# Side-chain edits in a minibinder against a gluconate 2-dehydrogenase subunit 3 family protein

A tyrosine on one of the target's helices lay at the heart of the site, touched by two binder helices at once. The target was a gluconate 2-dehydrogenase subunit 3 family protein from Acuticoccus, possibly a single domain of it, and the binder was a three-helix design of 65 residues.

Target sequence: MSLDLLPTVLDRLLPGDDELGWPSASDIELPRKALKLAAERDATGALETLLAKLPGDFATLEEAGQVAALEALEGADPDGFATLILYAYGAYYTDAGVRCVVEARTGYPARPPQPKGYALPPFDESLLATVRQRAPFWRKVEG

Starting binder: MKKLTDKRLQALVDTAAEVFEEYGIPYSRKELEEYFPEAKELSKQGFSHKEIFLELLKSALESNQ

In silico complex, binder last:
Amino acid sequence: MSLDLLPTVLDRLLPGDDELGWPSASDIELPRKALKLAAERDATGALETLLAKLPGDFATLEEAGQVAALEALEGADPDGFATLILYAYGAYYTDAGVRCVVEARTGYPARPPQPKGYALPPFDESLLATVRQRAPFWRKVEG
Amino acid sequence: MKKLTDKRLQALVDTAAEVFEEYGIPYSRKELEEYFPEAKELSKQGFSHKEIFLELLKSALESNQ
């Protein structure tokens, strides 16, 4: 099935970085998480359609060959590829382990403010109300 | 996958906006409109999607301090 290639594709897109502490897609079970997110948006079929265009031996290609195949895939189906990226990154950057890396690299907690006893990060809470007012106009594209 | 295409950059910016909302980080419509050109410039300089995400996050945090 074409979705069998997803783990390899995601590892190429999100290989991680041991020195900087970024997990790989495999480290955080990203294929399962990205598919769950796509299913919630009725987008699993779009991912299947996209990945069906990869060579059947994709997983056995050397890294340069896999990169070339992904670049060709993006050229052939740029909207489908953008959908793949959206769900891959969406699942990646909401992962708890990745959030910890983001917190470490920025000093900003990667989750809503904690109960009393932990101070909010250095930004003003009144600005959170402003974001809530604006979120709907740019929240997402149904797709 | 060294270079991010415009569509990949837009997906990254869209992801950043959704993640910032989930994190409770405020950002303005003007900031959102500038995220894509900023992301594109950073990509031209060789920044990875992770580095671009962090820079967008830092920009959002600085705008709200």
């Amino acid at each position: 099935m074409s979705l069998d290639l997803l783990p390899t594709v995601l590892d190429r897109l999100l290989p991680g970085d041991d020195e900087l502490g970024w997990p790989s897609a495999s480290d955080i079970e990203l294929p399962r998480k990205a598919l769950k997110l796509a299913a919630e948006r009725d987008a699993t079929g779009a991912l299947e359609t996209l990945l069906a265009k990869l060579p059947g031996d994709f997983a056995t290609l050397e890294e340069a060959g896999q990169v070339a195949a992904l670049e060709a895939l993006e050229g052939a189906d740029p909207d489908g590829f953008a959908t793949l990226i959206l769900y891959a990154y969406g699942a990646y950057y909401t992962d708890a382990g990745v959030r910890c890396v983001v917190e470490a690299r920025t000093g900003y907690p990667a989750r809503p403010p904690q109960p009393k006893g932990y101070a909010l990060p250095p930004f003003d809470e009144s600005l959170l109300a402003t974001v809530r007012q604006r979120a709907p106009f740019w929240r997402k594209v149904e797709g | 996958m060294k270079k991010l295409t415009d569509k990949r950059l837009q997906a990254l910016v869209d992801t950043a906006a959704e993640v910032f909302e989930e994190y409770g980080i405020p950002y303005s419509r003007k900031e959102l409109e500038e995220y894509f050109p900023e992301a594109k410039e950073l990509s031209k300089q060789g920044f990875s999607h992770k580095e671009i995400f962090l820079e967008l996050l830092k920009s959002a945090l600085e705008s709200n301090q």

That tyrosine was target Tyr93. All structures were computed, and each effect came from comparing predicted interfaces rather than from measurement. Each binder mutant was built from the best design so far, called the baseline, and its edits were carried forward only if it ranked higher.

## p.Asp14Gln

The p.Asp14Gln mutant was compared with the baseline, and its predicted binding was judged far worse. Asp14, in binder helix 1, had only grazed target Leu86, yet the mutant could not be placed reliably. So slight a contact did not explain the loss.

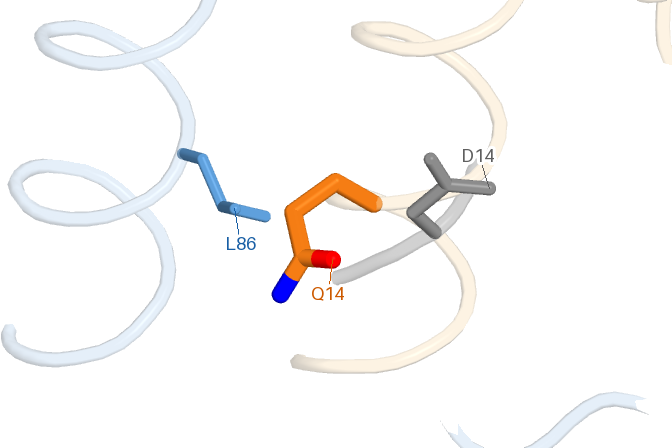
The p.Asp14Gln edit beside target Leu86, with the old side chain in gray, the new one in orange and the target in blue. Here and below, any dashes link polar atoms that lie close in one sampled model; the text follows the consensus of the predictions, so the two can differ.

## p.Leu12Ile and p.Tyr23Gln

Together, p.Leu12Ile and p.Tyr23Gln were predicted to leave the design much less able to bind. In helix 1, Leu12 had rested on target Tyr89, while Tyr23 had lain against target Arg99 and Ala110 and hydrogen-bonded to the Tyr93 backbone. No dependable complex emerged, and the effects of the two edits could not be separated.

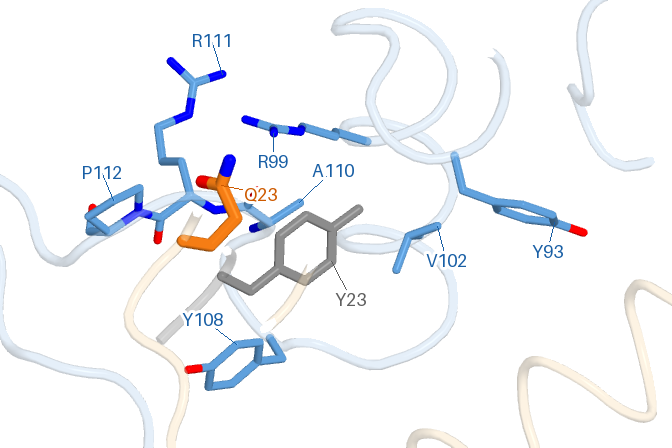
The p.Tyr23Gln edit among target residues including Tyr93, Arg99 and Ala110.

## p.Leu54Ile

As modelled, p.Leu54Ile probably lowered affinity sharply. Leu54, in helix 3, had nestled among target Trp22, Val102 and Arg105, and the mutant found no convincing position. Isoleucine is the same size but branches nearer the backbone, suggesting that shape mattered beyond hydrophobicity.

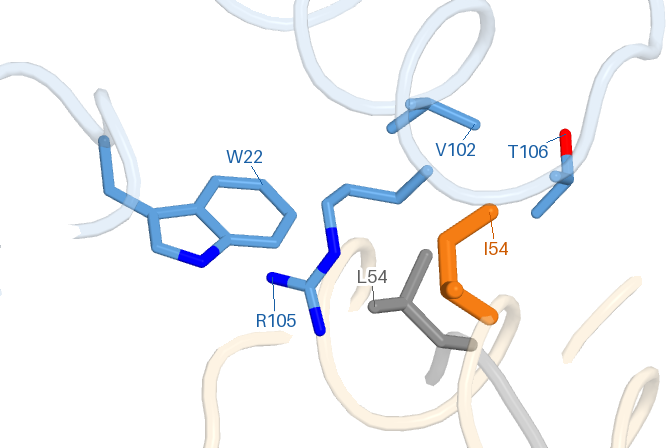
The p.Leu54Ile edit with target Trp22, Val102, Arg105 and Thr106.

## p.Tyr23Val

Set against the baseline, p.Tyr23Val gave far worse computed binding. Its placement was uncertain. Valine lacks both the ring and the hydroxyl of tyrosine, so it probably could neither cover target Arg99 and Ala110 nor replace the bond to the Tyr93 backbone.

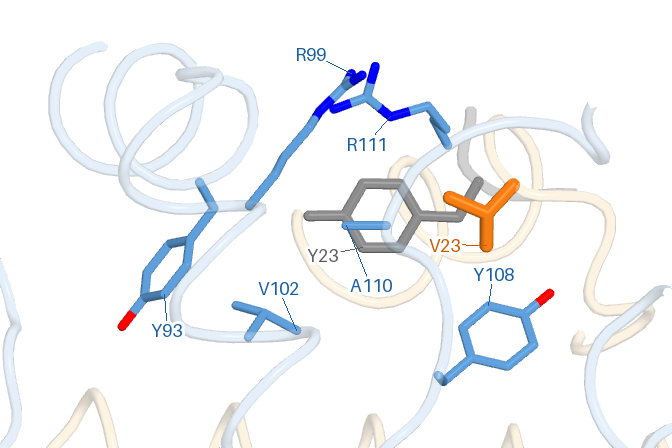
The p.Tyr23Val edit near target Tyr93, Arg99, Tyr108 and Ala110.

## p.Ile25Glu

The p.Ile25Glu edit was expected to leave the design about as able to bind, and it was not kept. In this binder loop, glutamate preserved isoleucine's contact with target Tyr108 and added a hydrogen bond to it. As the binder shifted, its His49 gained a backbone hydrogen bond to target Tyr93 and its Met1 left target Leu70. The cost of drawing a charge out of water may have offset the gains.

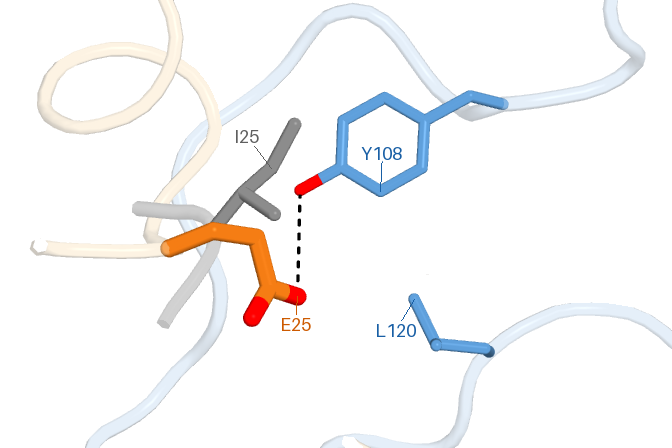
The p.Ile25Glu edit with target Tyr108 and Leu120.

## p.Leu12Ala

According to the prediction, p.Leu12Ala probably cut affinity severely. Leucine had reached from helix 1 to target Tyr89, and the shortened mutant had no trustworthy binding arrangement. A methyl group was presumably too small to meet that ring or to support the binder's own fold.

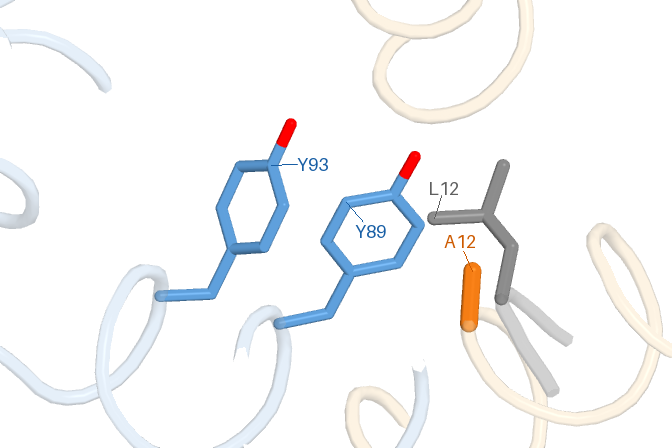
The p.Leu12Ala edit with target Tyr89 and Tyr93.

## p.Phe53Trp

When p.Phe53Trp was weighed against the baseline, its modelled binding was far poorer. Phe53, in helix 3, had pressed against target Tyr93 and Val102. The mutant could not be positioned with confidence, possibly because the larger indole ring fitted that space badly.

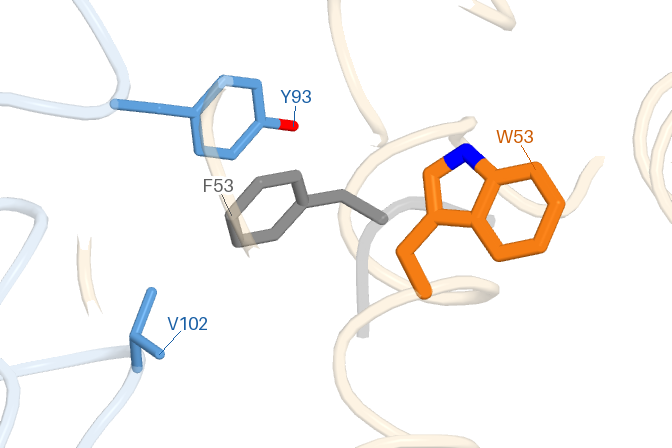
The p.Phe53Trp edit with target Tyr93 and Val102.

## p.Ala11Val and p.Lys50Pro

The pair p.Ala11Val and p.Lys50Pro was predicted to leave the design far better able to bind, and both entered the baseline. In helix 1, valine offered more nonpolar surface to alanine's partners, target Ile85 and Leu86. Proline kept lysine's contact with target Trp22 but lost its backbone hydrogen bond to Tyr93. The binder resettled, bringing its Arg8, Leu12 and His49 onto target Ile85, Tyr93 and Leu14, respectively. Fuller packing by valine or stiffening of the start of helix 3 by proline could have helped, but neither edit was tested alone.

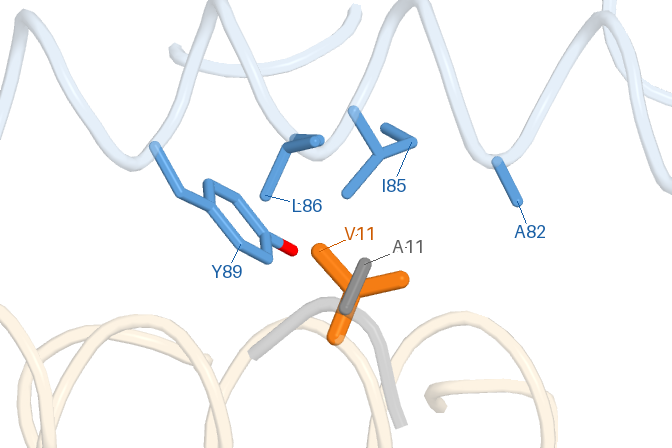
The p.Ala11Val edit with target Ala82, Ile85, Leu86 and Tyr89.

## p.Glu22Ser

By computation, p.Glu22Ser probably weakened affinity greatly. Glutamate, late in helix 1, had brushed target Thr94, whereas serine skimmed Arg99 and Pro112. Binder Thr15 slipped off target Tyr93, while binder Tyr23 gained a hydrogen bond to that residue's backbone. Serine's lower preference for helices may have contributed, since the direct contacts explained little.

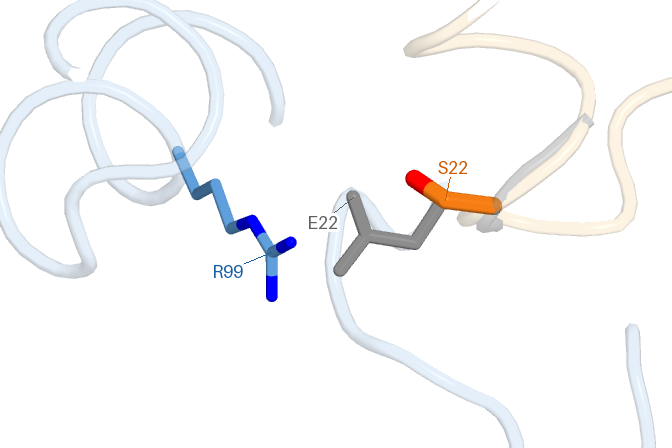
The p.Glu22Ser edit with target Arg99.

## p.Asp14Gln, revisited

The p.Asp14Gln edit was assessed against the updated baseline; its predicted binding was judged better, and it was retained. The binder shifted, but neither side chain touched the target consistently, leaving the gain unexplained. The same edit had fared far worse in the starting design, so its effect evidently depended on the rest of the sequence.

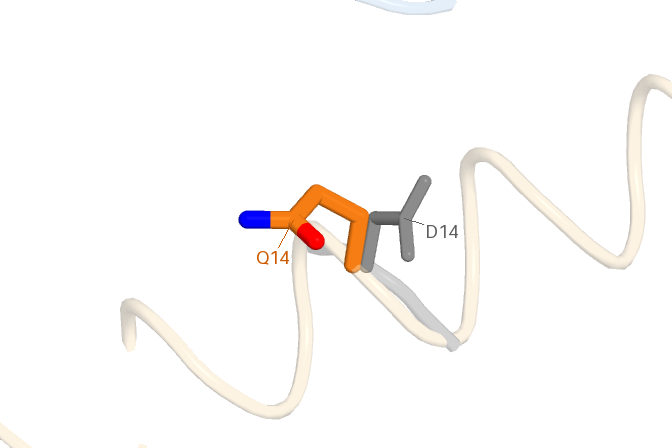
The p.Asp14Gln edit, with no target residue near enough to be drawn.

## p.Phe53Trp, revisited

On this baseline, p.Phe53Trp was again expected to leave the design far less able to bind. Tryptophan still met target Tyr93 and Val102, but the binder moved. Its Val19 lost target Tyr93, and its Thr5 and Arg8 no longer lay against target Glu74. New contacts from binder Met1 and Val11 did not compensate. The extra bulk seemed to disturb the seating of helix 1.

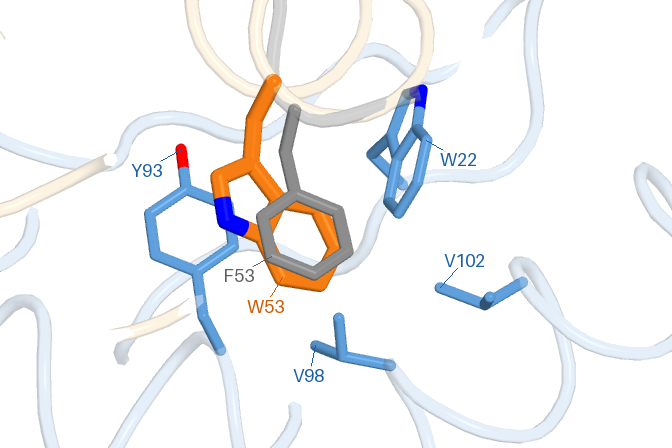
The p.Phe53Trp edit with target Trp22, Tyr93, Val98 and Val102.

## p.Lys7Arg

As modelled, p.Lys7Arg probably left affinity about unchanged, so lysine stayed. Early in helix 1, arginine maintained the salt bridge to target Asp79 and the contact with Ala82, while also pairing with Glu125 and touching Phe123. The additions brought no evident benefit, perhaps because exposed salt bridges compete with water.

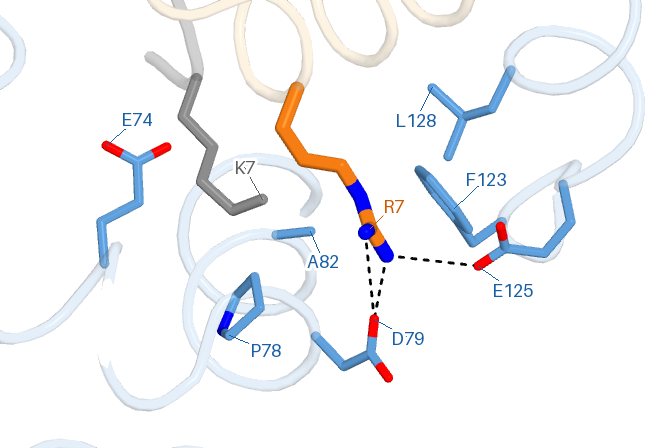
The p.Lys7Arg edit among target residues including Asp79, Ala82, Phe123 and Glu125.

## p.Arg8Tyr

Compared with the baseline, p.Arg8Tyr had far worse predicted binding. In helix 1, arginine had formed a salt bridge with target Glu74 and lain along Phe81 and Ile85. Tyrosine kept Ile85 but turned to hydrogen-bond with target Tyr89, and binder Met1 and Thr5 lost contacts. Removing the charge pair plausibly loosened this end of the binder.

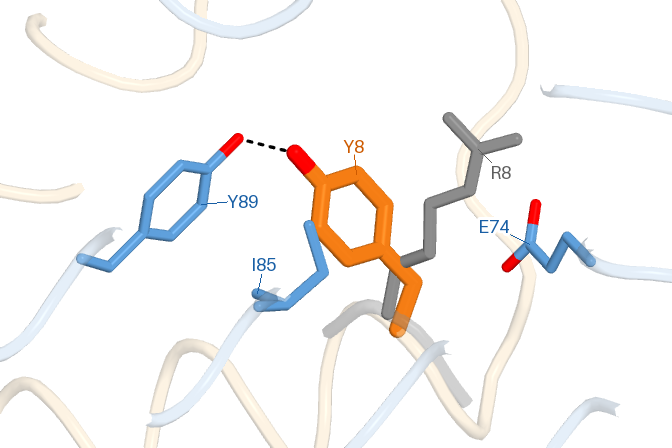
The p.Arg8Tyr edit with target Glu74, Ile85 and Tyr89.

## p.Glu51Tyr

The p.Glu51Tyr edit was computed to leave the design much less able to bind. From helix 3, glutamate had touched target Leu20, hydrogen-bonded to Trp22 and formed a salt bridge with Arg105. Tyrosine made no lasting contact, and binder Leu12 parted from target Tyr93. A neutral ring apparently could not replace a carboxylate that satisfied both an indole donor and a positive charge.

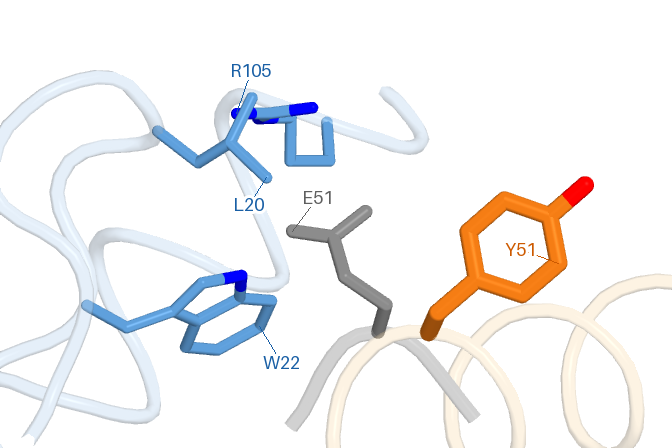
The p.Glu51Tyr edit with target Leu20, Trp22 and Arg105.

## p.Leu57Phe

According to the prediction, p.Leu57Phe probably raised affinity, and the mutant became the baseline. In helix 3, leucine had scarcely reached target Val102 and Thr106, whereas phenylalanine settled against both and against Tyr108. The ring likely occupied an underfilled space. With the accompanying shift, binder Gln10 met target Phe137, binder Glu22 paired with target Arg99, and binder Tyr23 hydrogen-bonded to target Glu103, although binder Lys7 left target Ala82.

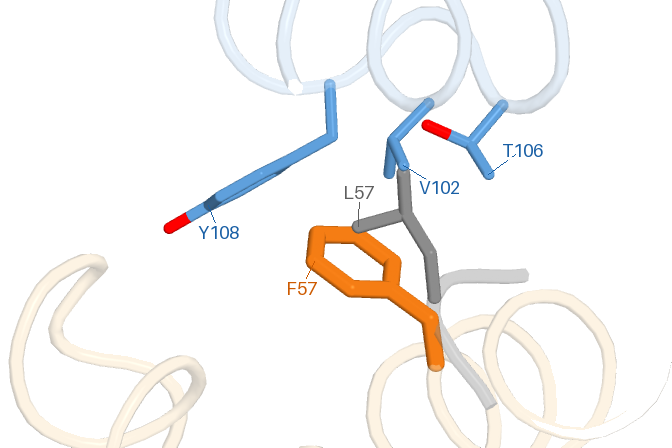
The p.Leu57Phe edit with target Val102, Thr106 and Tyr108.

## p.Leu61Met

The p.Leu61Met mutant was set against the baseline, and its modelled binding was judged worse. Both side chains reached target Tyr108 from late in helix 3. However, binder Gln10 lost target Phe137, and binder Tyr23 traded hydrogen bonds with target Glu103 and Tyr108 for one to the Tyr93 backbone. The more flexible methionine may have favored a poorer seating.

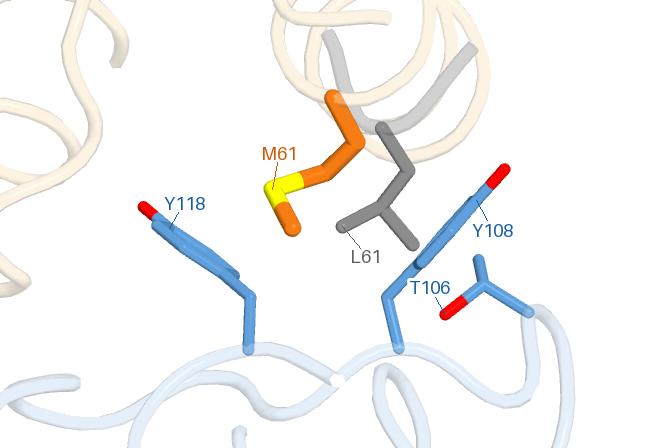
The p.Leu61Met edit with target Thr106, Tyr108 and Tyr118.

## The resulting design and the target's preferences

The best design carried p.Ala11Val, p.Asp14Gln, p.Lys50Pro and p.Leu57Phe. Its interface was modelled with confidence, and its predicted binding was far better than that of the start.

Final binder: MKKLTDKRLQVLVQTAAEVFEEYGIPYSRKELEEYFPEAKELSKQGFSHPEIFLELFKSALESNQ

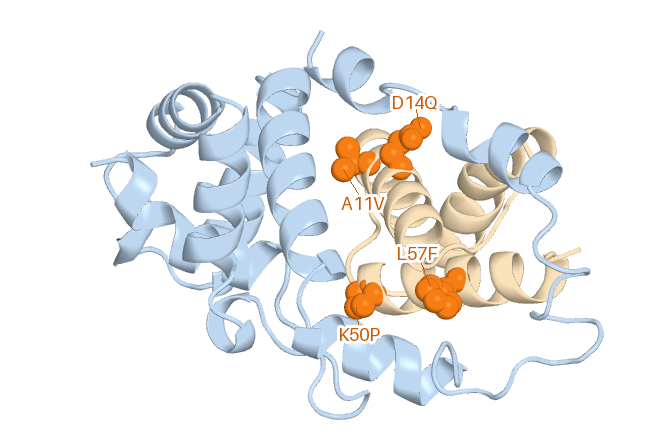
The final complex, with the target in pale blue, the binder in pale orange and side chains that differ from the start as orange spheres.

The predictions favored a nonpolar face on binder helix 1, with Val11 and Leu12 covering target Ile85, Leu86 and Tyr89, and binder Thr15, Val19, His49 and Phe53 gathered around target Tyr93. On helix 3 they favored leucine at 54 and 61 and phenylalanine at 57, along the target surface from Trp22 through Val102 to Tyr108. Binder Val11 and Pro50 were supported only as a pair, and Gln14, which finally lay against target Phe137, only in their presence.

Around this core, the predictions favored tyrosine at binder position 23 and complementary charges: lysine or arginine at 7 for target Asp79, arginine at 8 for Glu74, and glutamates at 22 and 51 for Arg99 and Arg105. They disfavored neutral replacements at 8, 22 and 51, smaller side chains at 12 and 23, isoleucine at 54 and methionine at 61. Added bulk was favored at 57, where the side chain had fallen short of the target, but not at 53, where it already fitted.